# Varying a nanobody against an oyster mushroom peptidase

An aspartate in a loop of the peptidyl-Lys metalloendopeptidase from Pleurotus ostreatus sat cupped by CDR2 of a nanobody, the starting point for the candidates below. All structures and binding effects described here were predicted by computer, and none was measured.

Target sequence: ATFVGCSATRQTQLNAAASQAQTYAANALSYLNSHTSSTTRYTTWFGTFVTSRYNTVLSHFSSISSNTFSSYTFDCTCSDSGTYAFVNPSNFGYVTLCGAFWNAPVAGTDSRGGTLIHESSHFTRNGGTDDHVYGQAGAQSLARSNPAQAIDNADSHEYFAENNPALA

Starting nanobody: EVQLVESGGGLVQPGGSLRLSCAASGFAFEYYAMSWVRQAPGKGLEWVATITGRHDETDYVDSVKGRFTISRDNAKKSLYLQMNSLRAEDTAVYYCARQLSKGLGGFYRGQGTLVTVSS

Modelled complex:
């Protein structure tokens, strides 16, 4: 990885996060390939299973899993404690980490690895998702009320990938 | 540091219009969904409208649909709320808000701007 303004400690944390994100992406893609009908895991984060929307989510994770997260550029110059990270969707592979990122676990819920899945989904080549809602409760509500937006929501992709608590 | 400064509130008669503005600084404004929330006297906070950062998709609470329009100017790092056909029940302090990321909960918000709708 390439680092901008990152301490040695933060570089270590980011290398671990990148490795976790690679695992999350591979596992999410594998799950989608092996579950081609409605499942609780899918509907919790993306809503009612419809083939066209499933194919969209599948294409997102196919693209994300093709990323080499260890080759990303990580920028540590943001200190905003109210956000984990952000990207410019047109600047592939460049992720700016902010204050909340450093208090997150490497894996689990709202994790460092999950944050990289969230941010990678914003990149145009990976699907160009937006931020309609944040948080597990909001993402689940969005999945129920507006599946079209749920498949365009970055946090929904993170929570699907983190799968915590685990769903079948 | 994240700052949000609301302006444009005032006293207006029912049926009138106001345009609220919010100047944002201290973050990459263009990458975040932004919202207006309001607090009527003696009431809790009510979400009014949201506009997404990338696709400018908007959503509104039912009571303001067709009357209020949320918009943004990413170059000026500014958020707006055009309020038309104002009613007495729209009287509130209006806040520009950026939701805290993920499961952190809460908002960044400013001091608010008072809108009073009365005869």
């Amino acid at each position: 990885a390439t680092f901008v303004g990152c301490s040695a400690t933060r570089q270590t944390q980011l290398n671990a996060a990148a490795s976790q994100a690679q695992t999350y992406a591979a596992n999410a893609l594998s799950y989608l390939n092996s579950h081609t009908s409605s499942t609780t895991r899918y509907t919790t984060w993306f809503g009612t299973f419809v083939t066209s929307r499933y194919n969209t989510v599948l294409s997102h994770f196919s693209s994300i899993s093709s990323n080499t997260f260890s080759s990303y550029t990580f920028d540590c110059t943001c200190s905003d404690s109210g956000t984990y990270a952000f990207v410019n969707p047109s600047n592939f592979g460049y992720v700016t980490l902010c204050g909340a990122f450093w208090n997150a676990p490497v894996a689990g819920t709202d994790s460092r690895g999950g944050t990289l899945i969230h941010e990678s989904s914003h990149f145009t080549r990976n699907g160009g998702t937006d931020d309609h809602v944040y948080g597990q409760a909001g993402a689940q509500s969005l999945a129920r009320s507006n599946p079209a937006q749920a498949i365009d929501n970055a946090d929904s992709h993170e929570y699907f990938a983190e799968n915590n608590p685990a769903l079948a | 540091e994240v700052q949000l400064v609301e302006s444009g509130g005032g006293l207006v008669q029912p049926g009138g219009s106001l345009r609220l503005s919010c100047a944002a600084s201290g973050f990459a404004f263009e990458y975040y969904a932004m919202s207006w929330v309001r607090q009527a006297p003696g009431k809790g906070l009510e979400w009014v409208a949201t506009i997404t950062g990338r696709h400018d998709e908007t959503d509104y609470v039912d009571s303001v649909k067709g009357r209020f329009t949320i918009s943004r100017d990413n170059a000026k790092k500014s958020l707006y709320l055009q309020m038309n056909s104002l009613r007495a029940e729209d009287t509130a302090v209006y806040y520009c808000a950026r939701q805290l990321s993920k499961g952190l909960g809460g908002f960044y918000r400013g001091q608010g701007t008072l809108v009073t709708v009365s005869s």

That aspartate was target Asp130. Elsewhere, the nanobody's CDR1 lay against target Phe86, and CDR3 ran along target Asp80 to Tyr84. Numbering is sequential along each chain, without an antibody scheme, and residues belong to the binder unless marked as the target's.

## p.Tyr31Phe, p.Glu57Thr and p.Gln99Glu

A candidate with p.Tyr31Phe, p.Glu57Thr and p.Gln99Glu was predicted to bind far more strongly than the start. In CDR1, Phe31 kept target Phe86 and Asn88 while trading Val87 for Pro89. In CDR2, Thr57 still touched target His132 but no longer put a negative charge near target Asp152. In CDR3, Glu99 only grazed target Tyr134, where glutamine had packed.

Relief of charge repulsion may have helped, although no replacement was tested alone. All three were carried forward.

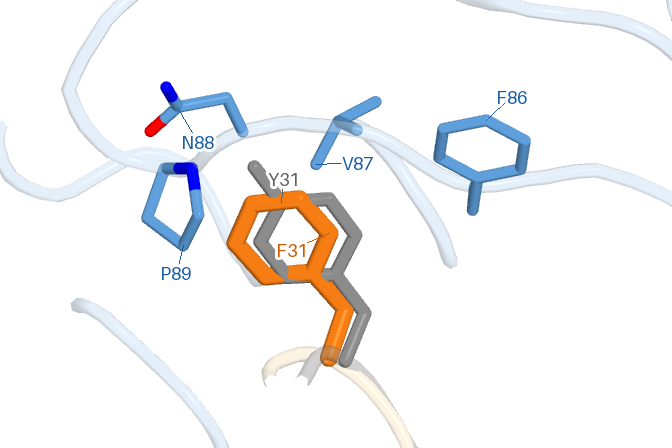
The p.Tyr31Phe replacement, with the old side chain gray, the new one orange, and target Phe86, Val87, Asn88 and Pro89 blue. Here and below, any dashes link polar atoms that lie close in one sampled model; the text follows the consensus of the predictions, so the two can differ.

## p.Tyr32Phe

The computed guess was that p.Tyr32Phe strengthened binding slightly. By now this CDR1 tyrosine only skimmed the target, whereas phenylalanine settled against target Thr83 and Phe86. Dropping the hydroxyl probably let the ring sit closer, and the replacement was kept.

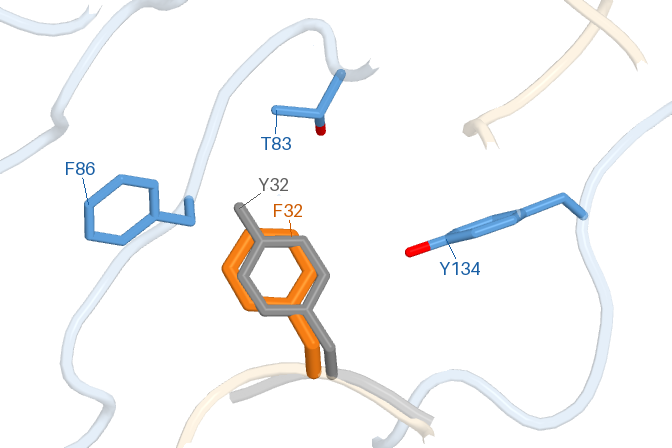
The p.Tyr32Phe replacement beside target Thr83, Phe86 and Tyr134.

## p.Ser101Asp and p.Leu104Pro

On this target, p.Ser101Asp with p.Leu104Pro was a predicted impairment. In CDR3, Asp101 preserved serine's backbone hydrogen bond to target Gly82. Pro104, however, lost leucine's packing against target Gly82, Tyr84 and Ala100. Proline is shorter and restricts the backbone, either of which could have hurt. Neither replacement was kept.

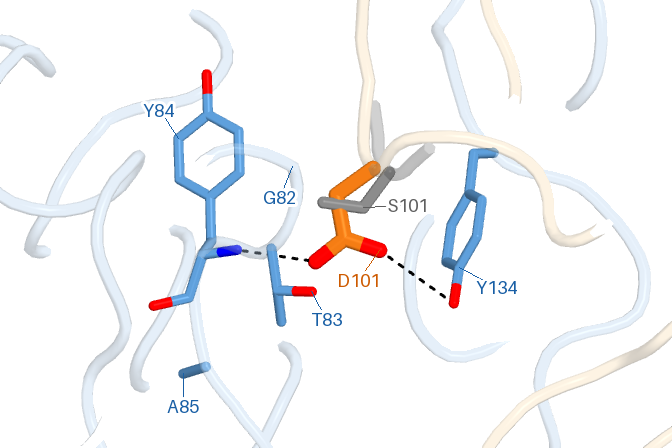
The p.Ser101Asp replacement beside target Gly82, Thr83, Tyr84 and Tyr134.

## p.Thr52Asn, p.Gly53Val and p.Asp56His

Together, p.Thr52Asn, p.Gly53Val and p.Asp56His pushed predicted binding downward. Asn52 exchanged threonine's hydrogen bond to target Asp130 for one to His132, while positions 53 and 56 made little contact before or after. His55 also lost its backbone bond to target Asp130, suggesting a looser hold on that aspartate. The set was dropped.

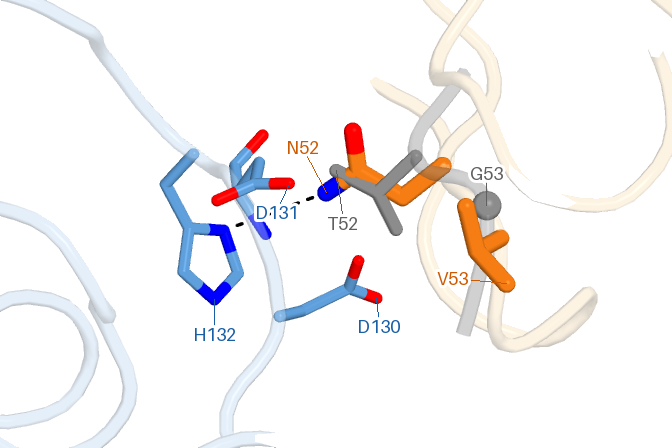
The p.Thr52Asn and p.Gly53Val replacements near target Asp130, Asp131 and His132.

## p.Thr52Tyr

Alone, p.Thr52Tyr amounted to a downgrade in modelled binding and was discarded. The ring spread across target Asp130, Asp131 and His132 but lacked threonine's hydrogen bond. Arg54 gained salt bridges, yet both it and His55 lost their backbone bonds to target Asp130. A small hydroxyl-bearing residue seemed to fit better.

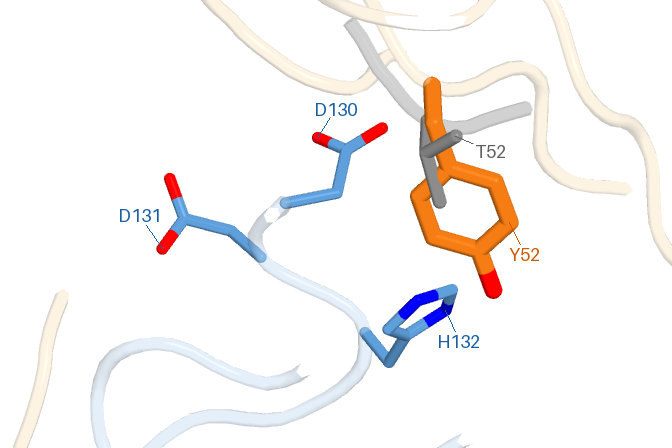
The p.Thr52Tyr replacement beside target Asp130, Asp131 and His132.

## p.Thr57Tyr

With p.Thr57Tyr included, the binder was expected to track the best design so far closely. Tyrosine rested on target His132 just as threonine had, and the extra bulk brought no evident benefit. Thr57 stayed.

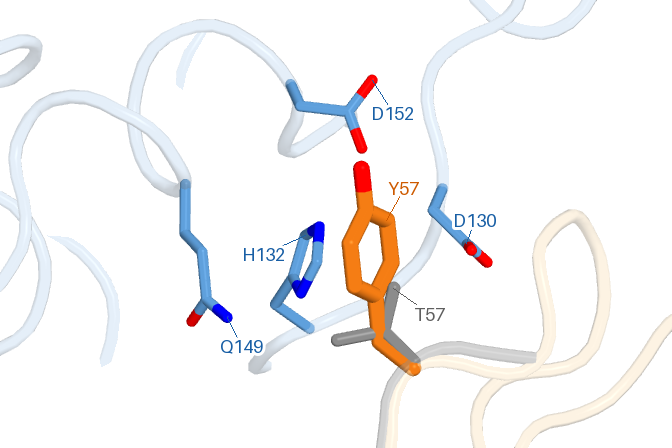
The p.Thr57Tyr replacement near target His132, Gln149 and Asp152.

## p.Ala33Pro and p.His55Lys

The candidate carrying p.Ala33Pro and p.His55Lys was predicted to bind slightly more strongly than the best design so far. In CDR1, alanine had merely brushed target Asp131, whereas proline packed against it and target Tyr134. Lys55 preserved histidine's contacts with target Gly128 and Asp130 and turned a hydrogen bond to target Asp152 into a salt bridge.

Either the added packing or a positive charge on this acidic patch could explain the gain. Both replacements were carried forward.

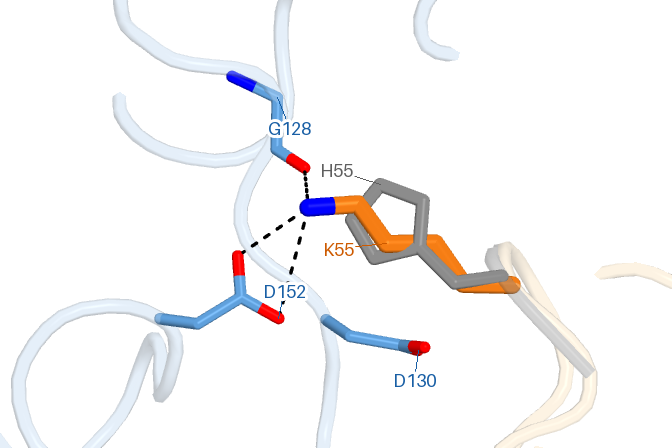
The p.His55Lys replacement beside target Gly128, Asp130 and Asp152.

## p.Thr52Ser, p.Thr57Leu and p.Lys102Tyr

The prediction was that p.Thr52Ser, p.Thr57Leu and p.Lys102Tyr weakened binding greatly. Ser52 retained the hydrogen bond to target Asp130, and Leu57 still touched target His132. The larger change came in CDR3, where Lys102 had formed a salt bridge with target Glu158 and a hydrogen bond with target Thr115. Tyrosine kept only the packing against target Tyr84. That loss plausibly contributed, though it was not isolated, and the set was dropped.

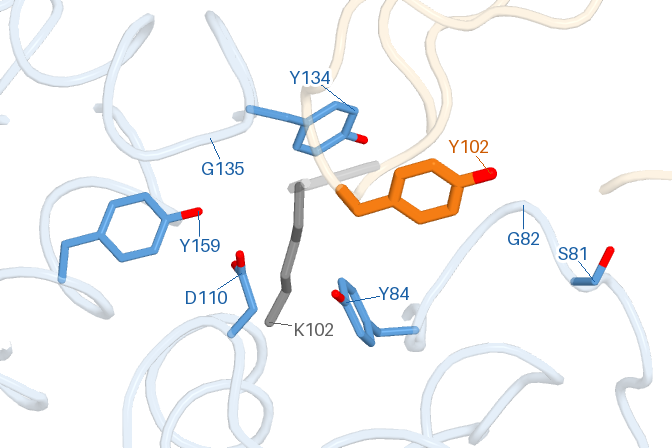
The p.Lys102Tyr replacement near target Tyr84, Asp110 and Tyr159.

## p.Phe31Tyr, p.Glu99Met and p.Lys102Ser

Combining p.Phe31Tyr, p.Glu99Met and p.Lys102Ser was a predicted wash, and none was kept. Tyr31 added a hydrogen bond to target Asn88, while Met99 drew back from target Tyr134. Ser102 gave up lysine's salt bridge but hydrogen-bonded to target Tyr84, Asp110 and Tyr159. These new polar contacts may have compensated for the missing charge.

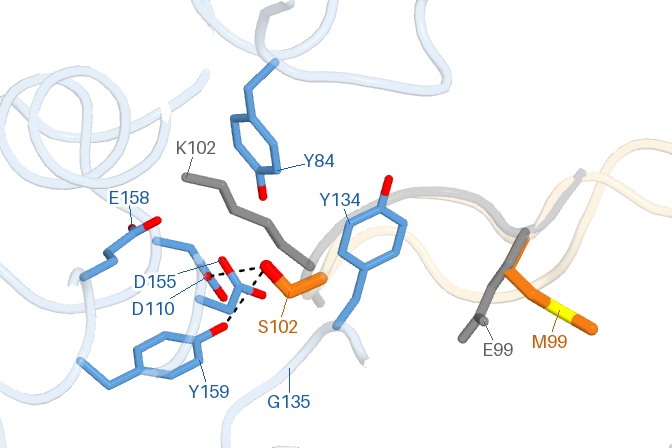
The p.Lys102Ser and p.Glu99Met replacements near target Asp110, Tyr134, Glu158 and Tyr159.

## p.Ala28Met and p.Arg54Tyr

Basically, p.Ala28Met with p.Arg54Tyr moved predicted binding nowhere. In CDR1, Met28 touched target Phe86 as alanine had. In CDR2, Tyr54 lost arginine's salt bridge to target Asp131 but still lay against target Pro89, His122 and Asp130, which perhaps sufficed. Neither was adopted.

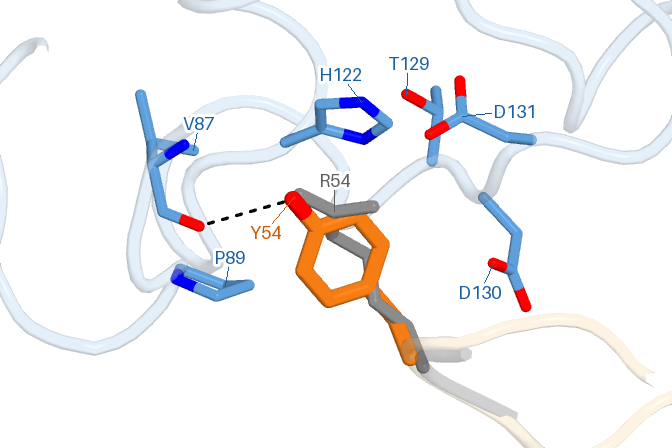
The p.Arg54Tyr replacement beside target Pro89, His122, Asp130 and Asp131.

## p.Glu99Val

The p.Glu99Val replacement came out as neutral for computed binding. Valine scarcely reached target Tyr134, where glutamate now packed, suggesting that this contact contributed little. Glu99 remained.

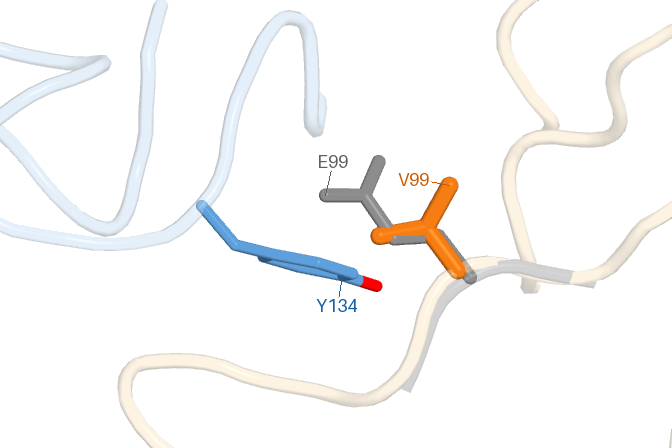
The p.Glu99Val replacement beside target Tyr134.

## p.Phe32Tyr, p.Thr57His and p.Ser101Trp

With p.Phe32Tyr, p.Thr57His and p.Ser101Trp, the binder was expected to fall far short of the best design so far. Tyr32 lost target Phe86, while His57 kept target His132. Trp101 reached well beyond serine, to target Ala85, Thr115 and His118, and neighbouring Lys102 lost its bond to target Thr115 while finding new acidic partners. The bulky ring may have crowded the loop, though the other replacements could share the blame. All were dropped.

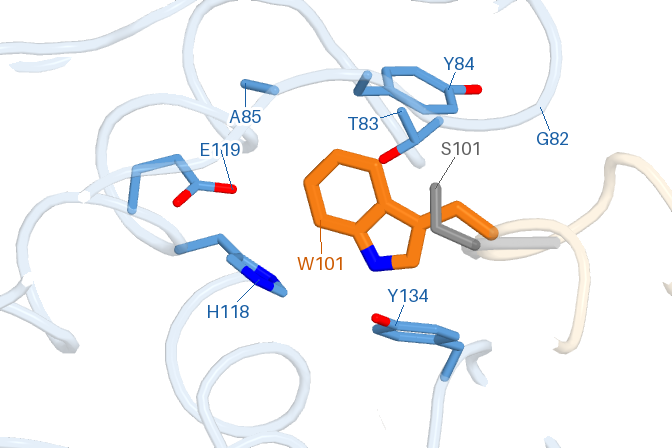
The p.Ser101Trp replacement near target Tyr84, Ala85, His118 and Tyr134.

## p.Arg54Asn

Evaluated alone, p.Arg54Asn was predicted to bind about as strongly as the best design so far. Asparagine lost the salt bridge to target Asp131 but kept a hydrogen bond to target His122 and the backbone bond to target Asp130. The charge appeared dispensable, although Arg54 stayed.

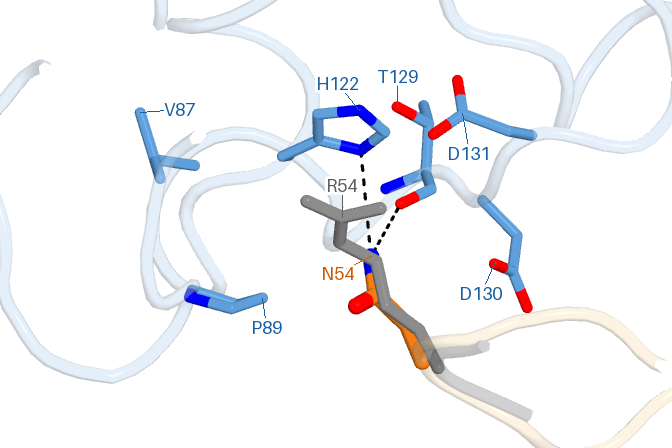
The p.Arg54Asn replacement beside target His122, Thr129, Asp130 and Asp131.

## p.Ser101Asp

The computed estimate was that p.Ser101Asp by itself left binding about unchanged, so Ser101 remained. Aspartate held the backbone bond to target Gly82 and swapped a hydrogen bond with target Thr83 for one with the Tyr84 backbone, while approaching the like charge of target Asp155. This tolerance pointed to p.Leu104Pro as the likelier culprit in the earlier pair, although the surrounding design had since changed.

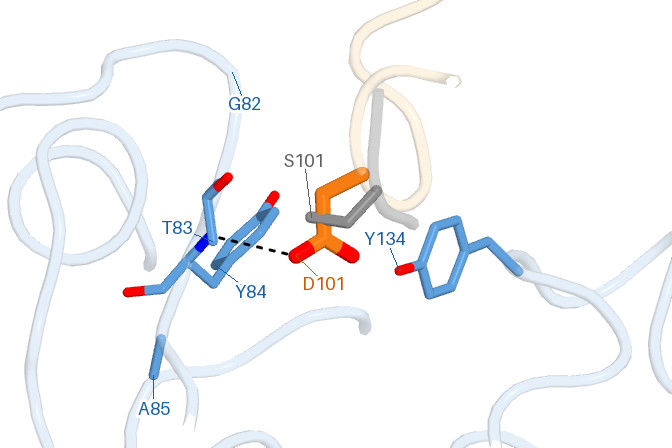
The p.Ser101Asp replacement near target Gly82, Thr83 and Tyr84.

## p.Phe31Met, p.Phe32Thr and p.Arg54Gln

On this target, p.Phe31Met, p.Phe32Thr and p.Arg54Gln made a large predicted impairment and were discarded. Met31 still touched target Phe86 and Asn88, but Thr32 lost its hold on target Thr83 and Phe86. Gln54 preserved arginine's packing without its salt bridge. Since position 54 had tolerated other residues, removing both CDR1 rings was the more plausible cause.

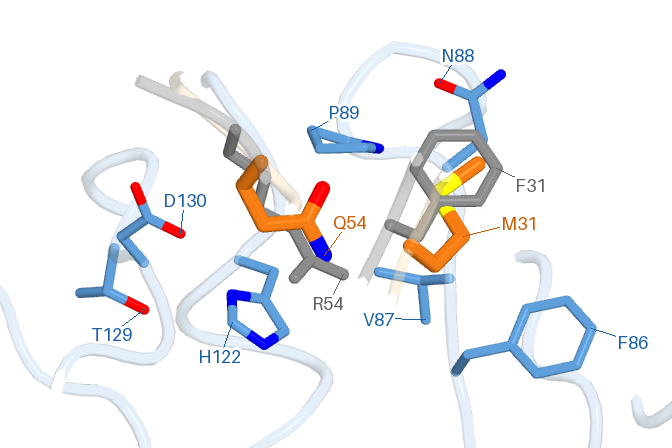
The p.Arg54Gln and p.Phe31Met replacements near target Phe86, Pro89, His122 and Asp130.

## p.Arg54His

Essentially, p.Arg54His pushed modelled binding neither up nor down, and it was not adopted. Histidine lacked arginine's side-chain bonds but still nestled against target Pro89, His122 and Asp130. Like every replacement at this position, it retained the backbone bond to target Asp130, which may explain the tolerance.

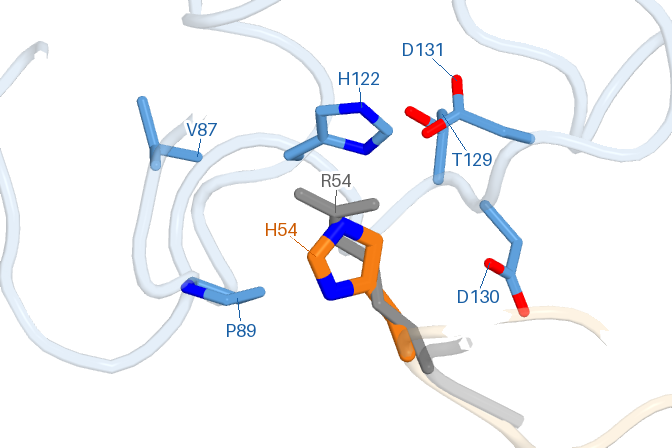
The p.Arg54His replacement beside target Pro89, His122 and Asp130.

## p.Phe32Trp, p.Lys102Leu and p.Tyr108Asn

Taken together, p.Phe32Trp, p.Lys102Leu and p.Tyr108Asn were a predicted downgrade. Trp32 kept target Thr83 but lost Phe86, and nonpolar Leu102 could not reproduce lysine's bonds to target Thr115 and Glu158. At the end of CDR3, Asn108 lost tyrosine's packing and hydrogen bonds with target Asp80 and Gly82. Any of these losses could have mattered, and the set was dropped.

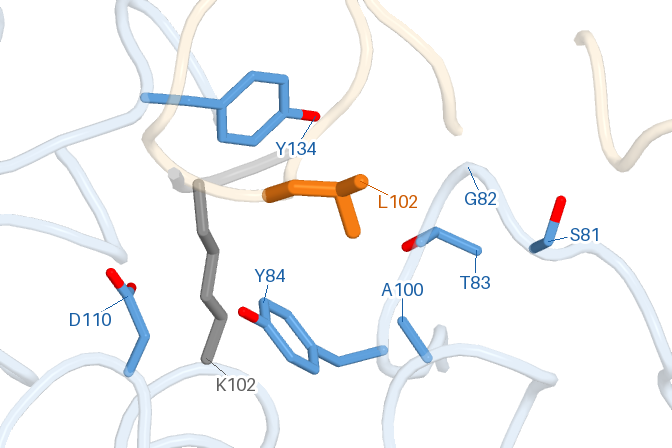
The p.Lys102Leu replacement near target Gly82, Thr83, Tyr84 and Asp110.

## The resulting design

The best design overall carried p.Tyr31Phe, p.Tyr32Phe, p.Ala33Pro, p.His55Lys, p.Glu57Thr and p.Gln99Glu. It was predicted to bind far better than the start, with a confidently modelled interface.

Final nanobody: EVQLVESGGGLVQPGGSLRLSCAASGFAFEFFPMSWVRQAPGKGLEWVATITGRKDTTDYVDSVKGRFTISRDNAKKSLYLQMNSLRAEDTAVYYCARELSKGLGGFYRGQGTLVTVSS

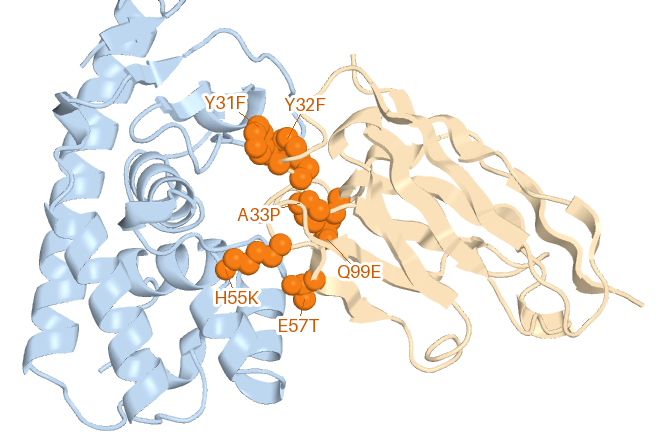
The whole final complex, with the target pale blue, the binder pale orange and side chains that differ from the start as orange spheres.

## What this target wanted from a binder

In CDR1, the predictions favored phenylalanines at 31 and 32 against target Phe86, with the clearest evidence at 32. In CDR2, they favored a small hydrogen-bonding threonine at 52 and backbone bonds from 54 and 55 to target Asp130. Near target Asp152, the better designs had an uncharged residue at 57 and lysine at 55, the latter arriving with Pro33, so individual credit remained uncertain. Positions 54 and 99 tolerated variety.

In CDR3, the favored arrangement had a compact residue at 101, a polar partner for the pocket around target Asp110 and Glu158 at 102, and leucine packing at 104. Tyr108 and the never-varied Arg98 held target Asp80.

The predictions argued most directly against bulk at 52. From combined replacements only, they also cautioned against stripping the CDR1 rings, tryptophan at 101, tyrosine or leucine at 102, proline at 104 and asparagine at 108.